# Design review: a helical minibinder for a ubiquitin-like domain

An exposed isoleucine marks the binding site on this target, a eukaryotic ubiquitin-like domain-containing protein. It lies in a hydrophobic patch on the β-sheet, bordered by loops and charged side chains. The binder is an 82-residue miniprotein that meets this face with two helices.

Target sequence: MLIKVRTLTGKEIELDIEPDYKVHKIKERVEEKEGIPPAQQRLIFGGKQMADDKAASEYNLEGGATLHLVLALRGGR

Starting binder: GNLSSERKEEIKEELLKKFDEEFNENYDAFKENFFKVQAKERREAGEEVSPEELEKEFEKFFEDLKEETHEENEEGIDELLR

Predicted structure:
């Protein structure tokens, strides 16, 4: 399914994912396109911070969904 | 790190302000996504949720995320300016 990941600057990244992808794998796909380490990524959907060990299907993602990507500097991590 | 403590504090305040402003510029986008998803999920579950309740829930979510992001950015800036 095709989803969009929207950054705080308004850039949209299109990803093709499967329902059984773990959220961490989605973050790896973002890293491939944007160079951002998964540890610095927070994916937000519908008021939920998506947990790395959960599958996309657990958040009821459908084609055309928009996830928000929040980046944060983490001290010493 | 050859900057004075006063200059380091000025840089830190500037960066945090810019990060917070960027985050706040996304308020409407986060709200639209929140309402669309939450309204659909609750309707499908047979739940009734007033727009006033959703607004209060969104405000808490947004402020909590903003605080968390601000704290992580502050820690990261402190590390960079060490």

Nothing here is measured: the structures are predicted, and the effect of each sequence change is inferred from them. The isoleucine is target Ile44, and its patch includes Leu8, His68 and Val70. All substitutions are in the binder. Each mutant is made from, and compared with, the best design so far, called the reference.

1. Mutant p.Phe19Leu/p.Glu72Ile changes both helices. Phe19, in helix 1, rests on target Leu73, while Glu72, in helix 2, forms a salt bridge with target Arg42 and touches Ala72. Against the starting design, the mutant is predicted to bind tighter, and it becomes the reference. Leu19 only grazes target Leu8, and Ile72 lies against target Arg42 and Ala72. Binder Thr69 gains a hydrogen bond to that arginine, while binder Phe30 leaves target Val70. Nonpolar packing along the arginine may more than replace the salt bridge, though neither substitution is tested alone.

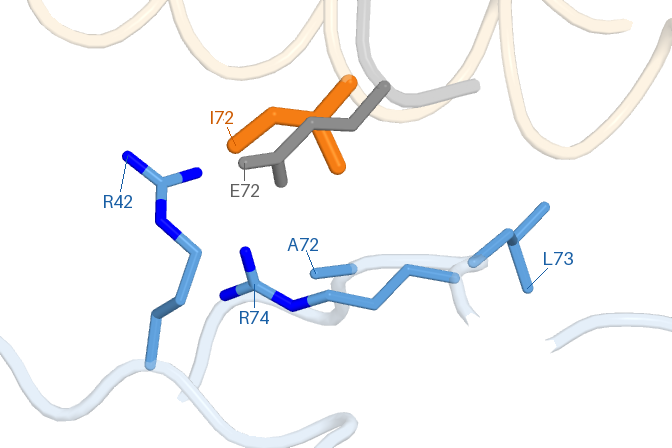
Close-up of p.Glu72Ile near target Arg42 and Ala72, with the old side chain gray, the new one orange and target residues blue. Throughout, dashed lines are the polar contacts of just the one model drawn; the description keeps to bonds found in a majority of the models.

2. In p.Asn33Asp/p.Leu65Phe/p.Thr69Ser, the original Asn33 hydrogen-bonds to the target backbone at Gly46 and Thr66 and leans on His68. Leu65 touches target Ile44, and Thr69 contacts target Arg42 and Val70. The computed call is that binding is down. Asp33 loses the Thr66 bond, while Phe65 extends to target Arg42, Gln49 and Val70. Ser69 keeps its hydrogen bond but leaves Val70, so the missing threonine methyl is a plausible cause.

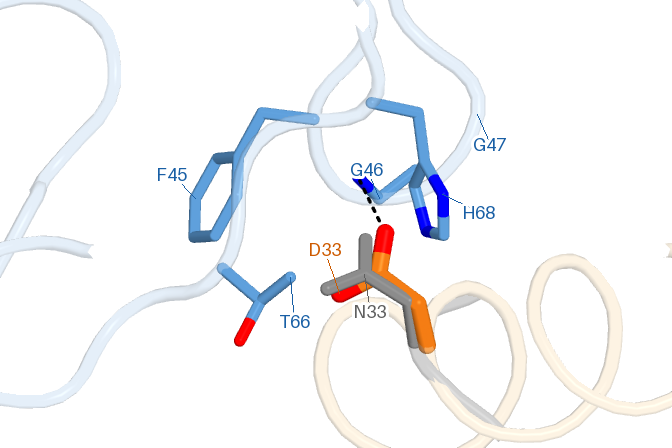
Close-up of p.Asn33Asp with target Gly46, Thr66 and His68.

3. Mutant p.Asn33Asp/p.Phe61Trp pairs the same aspartate with a change at Phe61, which covers target Ile44 and Gly47 from helix 2. According to the prediction, the binder is no better or worse at holding the target, so the reference stands. Trp61 preserves the packing and adds a hydrogen bond to the Gly47 backbone, while Asp33 again gives up target Thr66. The two effects may be small or may cancel.

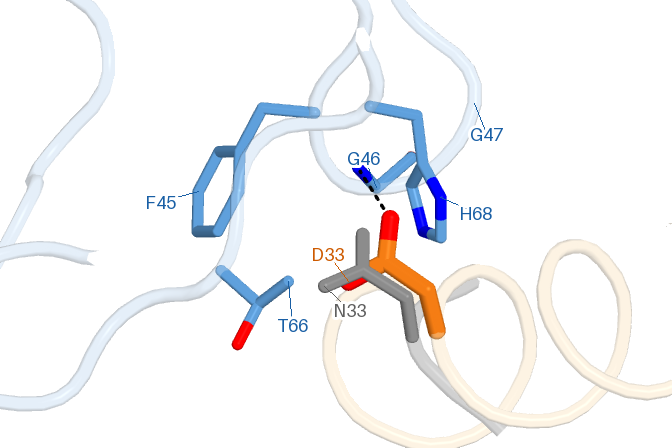
Close-up of p.Asn33Asp beside target Phe45, Gly46, Thr66 and His68.

4. Mutant p.Phe23Tyr/p.Lys40His/p.Glu68Lys alters a ring and two charges. Phe23 sits on target Leu8 and Val70, Lys40 pairs with target Glu62, and Glu68 pairs with target Arg42 while hydrogen-bonding to Gln49. Predicted binding is severely impaired. Tyr23 keeps the ring contacts, but His40 and Lys68 find no stable partner, and binder Phe30 slips off target Ile44. Turning the arginine's acidic partner into a positive charge is probably the costliest change.

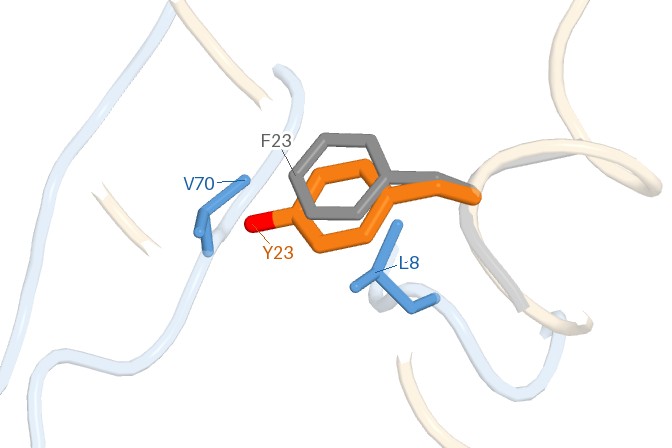
Close-up of p.Phe23Tyr with target Leu8 and Val70.

5. Consider p.Glu68Pro/p.Glu79Ala/p.Leu80Phe, all in helix 2. Of the original residues, only Glu68 engages the target steadily, at Arg42 and Gln49. Relative to the reference, modelled affinity is sharply lowered. Pro68 merely rests against Arg42, Ala79 stays unengaged, and Phe80 brushes target Leu73. Binder Thr69 and Ile72 lose contacts, although binder Glu71 now pairs with target Arg74 and the backbone of binder Leu65 bonds to Arg42. Proline removes both the charge and a backbone NH, so it likely distorts the helix as well as breaking the salt bridge.

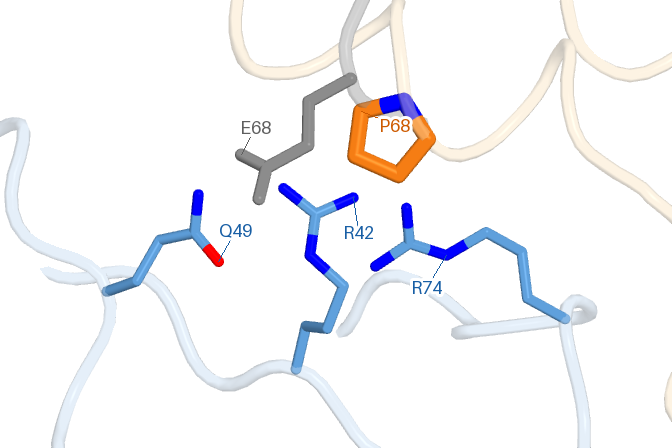
Close-up of p.Glu68Pro with target Arg42, Gln49 and Arg74.

6. Mutant p.Phe30Leu/p.Glu68Asp shortens two side chains: Phe30, which spans target Leu8, Ile44 and His68, and Glu68, the partner of target Arg42 and Gln49. This one is dropped, as it is predicted to bind far worse. Leu30 no longer reaches Leu8, and Asp68 makes only glancing contact with its partners. Both retain their chemical character, which suggests that reach matters at one or both positions.

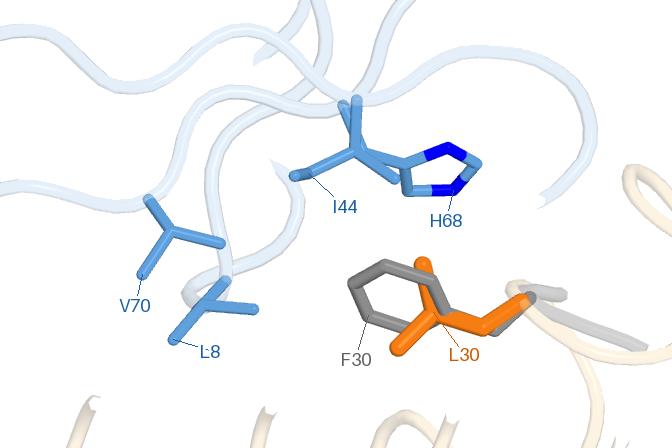
Close-up of p.Phe30Leu with target Leu8, Ile44, His68 and Val70.

7. In p.Phe34Ile/p.Lys40Pro/p.Ile72Met, the outgoing Phe34 lies over target Gly47, Lys40 pairs with target Glu62, and Ile72 meets target Arg42 and Ala72. Against the reference, the mutant is expected to bind much more weakly. Ile34 adds target Gly46 and Met72 adds target Arg74, but Pro40 makes no lasting contact. A proline within helix 1 is the leading suspect, since it can disturb the neighbouring residues that hold the target's Gly46 loop.

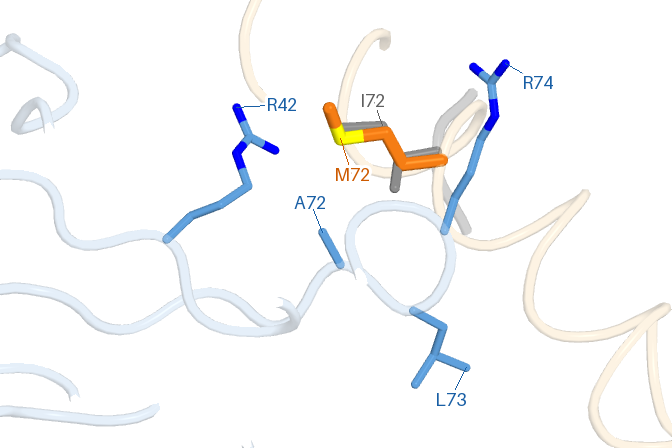
Close-up of p.Ile72Met with target Arg42, Ala72 and Arg74.

8. Mutant p.Leu19Glu/p.Asn26Arg puts charges near target Leu8. Leu19 touches it lightly, whereas Asn26 nestles against it and hydrogen-bonds to its backbone. The computed call is that binding is far down. Glu19 remains peripheral. Arg26 still touches Leu8 but loses the hydrogen bond and crowds target Arg6, so charge repulsion probably compounds the loss of a polar anchor.

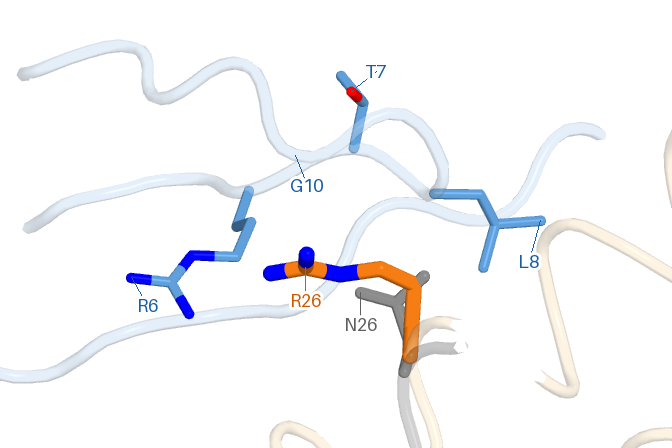
Close-up of p.Asn26Arg with target Arg6, Thr7 and Leu8.

9. Mutant p.Asn26Leu/p.Phe34Tyr/p.Glu79Asp revisits Asn26, bonded to the backbone of target Leu8, along with Phe34 on target Gly47 and the unengaged Glu79. The prediction makes this binder worse at holding the target. Tyr34 keeps its contact, and Asp79 reaches target Gly75. Leu26 is close to asparagine in size and still meets Leu8, but its side chain cannot hydrogen-bond, which points again to the value of the amide.

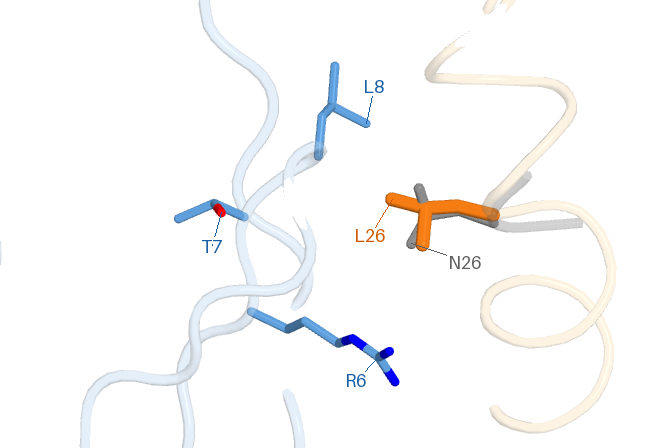
Close-up of p.Asn26Leu with target Arg6, Thr7 and Leu8.

10. Mutant p.Glu22Gln/p.Phe30His/p.Thr69Tyr works across the hydrophobic patch. Glu22 touches target Leu8, Phe30 covers target Leu8, Ile44 and His68, and Thr69 contacts target Arg42 and Val70. Binding is heavily impaired in the model. The binder cannot be placed reliably, so new contacts cannot be read. A polar ring at the centre of the patch, or a bulky tyrosine in threonine's space, could be responsible.

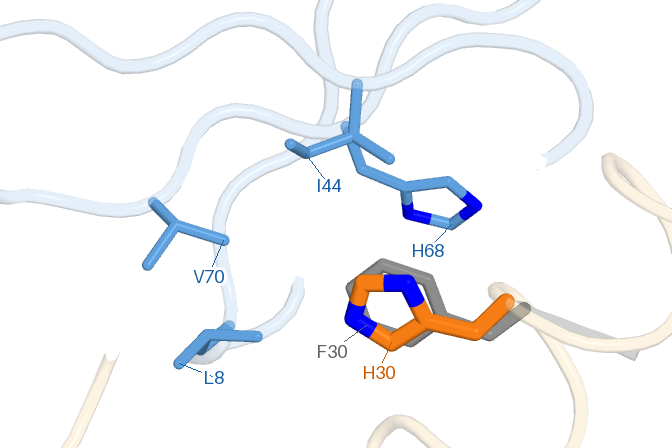
Close-up of p.Phe30His, laid onto the earlier design's pose, with target Leu8, Ile44, His68 and Val70.

11. Consider p.Phe61Trp/p.Ile72Thr/p.Gly76Ala. Phe61 covers target Ile44 and Gly47, Ile72 lies on target Arg42 and Ala72, and Gly76 skims target Leu73. Predicted affinity is greatly lowered. Trp61 again bonds to the Gly47 backbone and Ala76 presses on Leu73, but Thr72 hardly reaches its partners. Since tryptophan is tolerated in mutant 3, the cost more likely comes from lost nonpolar bulk at position 72 or the added methyl at 76.

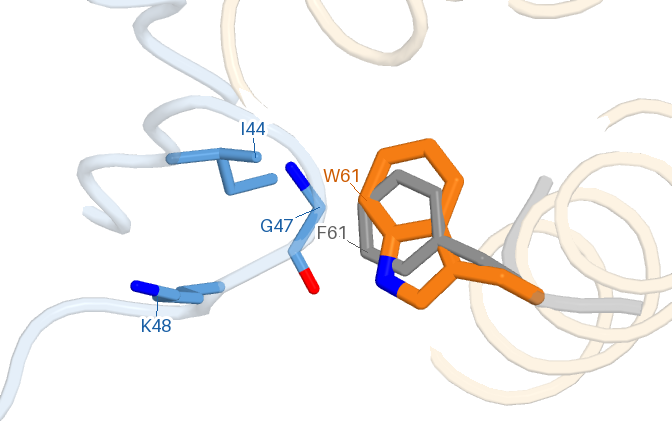
Close-up of p.Phe61Trp with target Ile44, Gly47 and Lys48.

12. Mutant p.Asn33Asp/p.Lys40Ala changes two polar residues of helix 1: Asn33, which contacts target Gly46, Thr66 and His68, and Lys40, paired with target Glu62. The prediction shows essentially no gain and no loss, and the reference stays. The Thr66 bond and the Glu62 salt bridge both disappear, so each looks dispensable. The lost salt bridge is therefore unlikely to explain mutants 4 and 7.

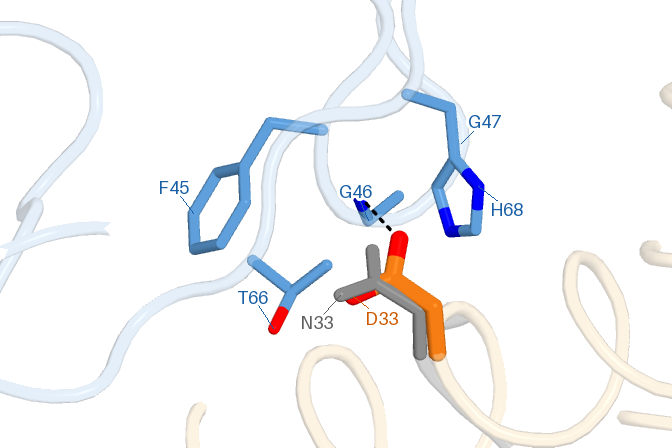
Close-up of p.Asn33Asp with target Gly46, Gly47, Thr66 and His68.

13. Mutant p.Phe23Leu/p.Phe61Trp/p.Leu65Phe redistributes hydrophobic bulk. Phe23 contacts target Leu8 and Val70, Phe61 contacts target Ile44 and Gly47, and Leu65 touches only Ile44. Against the reference, this mutant is predicted to bind tighter, and it takes over that role. Leu23 retains Leu8, Trp61 adds its Gly47 backbone bond, and Phe65 spans target Arg42, Ile44 and Val70. Binder Ile77 and Glu79 pick up target Leu73 and Gly75 respectively, while binder Glu68 releases target Gln49. Phe65 may fill room that Leu23 vacates over Val70. The gain belongs to the set, as Phe65 and Trp61 both appear earlier without an overall improvement.

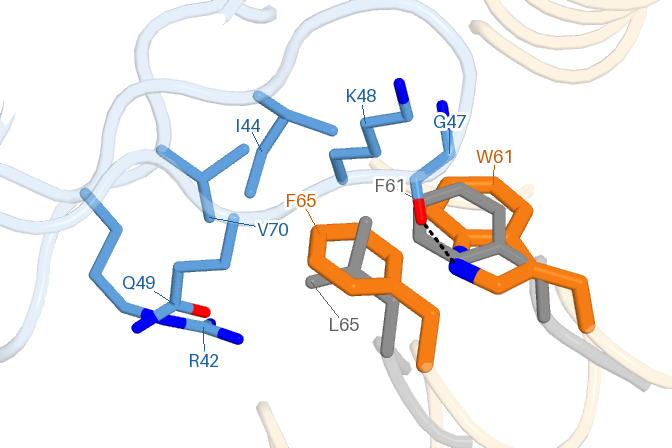
Close-up of p.Phe61Trp/p.Leu65Phe with target Arg42, Ile44, Gly47 and Val70.

14. In p.Ala29Asp/p.Phe65Met, the original Ala29 hydrogen-bonds through its backbone to target His68, and Phe65 covers target Arg42, Ile44 and Val70. The computed call against the new reference is that binding is down. Asp29 forms a salt bridge with target Arg6 in place of the His68 bond, Met65 only grazes Ile44, and binder Glu79 lets go of target Gly75. A salt bridge at the rim seems a poor exchange for a ring over the patch.

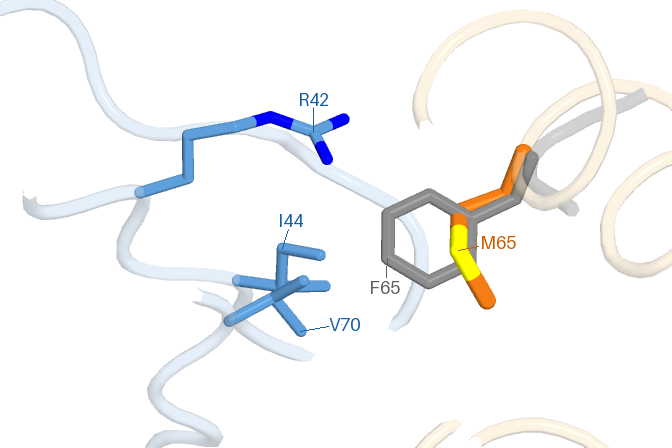
Close-up of p.Phe65Met with target Arg42, Ile44 and Val70.

15. Mutant p.Asn33Asp/p.Gln38Asn alters two amides that bond to the backbone of target Gly46; Asn33 also contacts target Thr66 and His68. According to the prediction, the binder holds the target less well. Both Gly46 bonds survive, while the Thr66 bond and the bond from binder Ala29 to target His68 go. Given the earlier tolerance of Asp33, the shorter Asn38 is suspect, but the contacts offer no clear explanation.

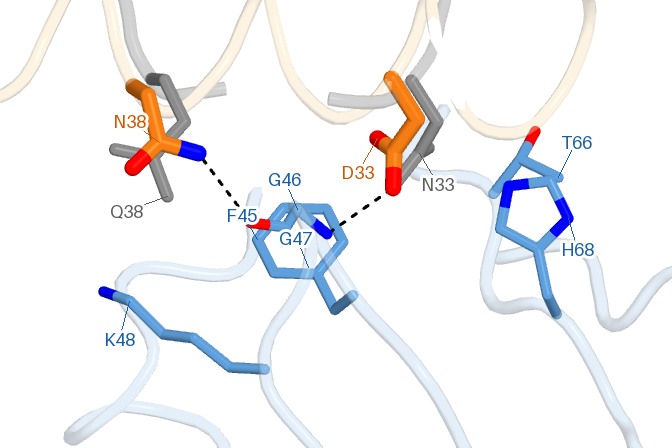
Close-up of p.Asn33Asp/p.Gln38Asn with target Gly46, Lys48, Thr66 and His68.

16. Mutant p.Asn33Asp/p.Glu75Ala changes Asn33, at target Gly46, Thr66 and His68, together with Glu75, which has no consistent target partner. Predicted binding is about unchanged, and the reference is kept. Asp33 loses Thr66 as before, and Ala75 stays clear. Binder Phe65 and Glu68 gain target Gln49, while binder Asn73 trades its backbone bonds to target Leu71 and Leu73 for packing on Leu73. The bond from binder Ala29 is lost here too, which strengthens the case against Asn38 in mutant 15.

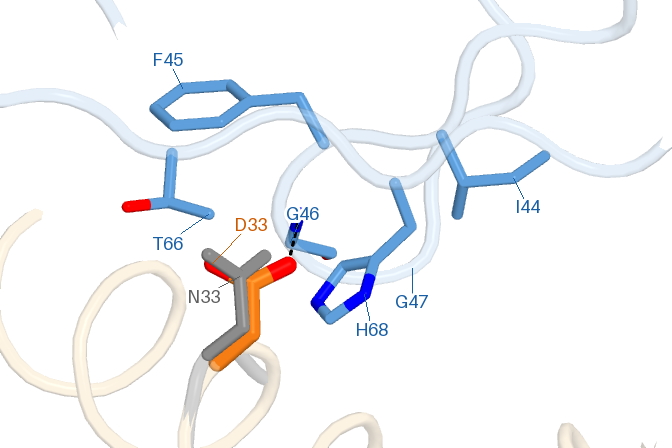
Close-up of p.Asn33Asp with target Ile44, Gly46, Thr66 and His68.

The best design is mutant 13, which differs from the start by p.Phe19Leu/p.Phe23Leu/p.Phe61Trp/p.Leu65Phe/p.Glu72Ile. It is predicted to bind far better than the starting design, with a confidently modelled interface.

Final binder: GNLSSERKEEIKEELLKKLDEELNENYDAFKENFFKVQAKERREAGEEVSPEELEKEFEKWFEDFKEETHEINEEGIDELLR

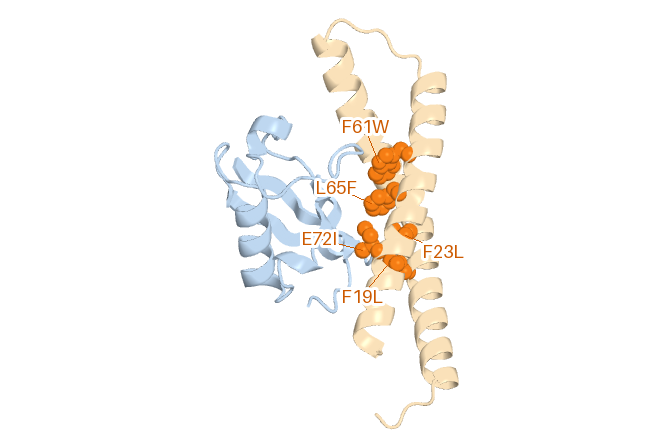
The whole final complex, with the target pale blue, the binder pale orange and side chains that differ from the start as orange spheres.

The predictions favor broad aromatic cover of the target's Ile44 patch, supplied by binder Phe30, Trp61 and Phe65, with the smaller Leu23 beside target Leu8. Around target Arg42, they favor an acid of glutamate's length at binder position 68, a threonine's hydroxyl and methyl at 69, and isoleucine's nonpolar bulk at 72. They also favor amides that reach the target's loop backbones: Asn26 for target Leu8 and, less certainly, Gln38 for target Gly46. Binder positions 33, 40 and 75 appear more forgiving.

Because every mutant combines substitutions, these assignments remain inferences. On that footing, the predictions argue against prolines within the binder's helices, positive charges facing target Arg6 or Arg42, and smaller or more polar side chains at binder positions 30 and 72.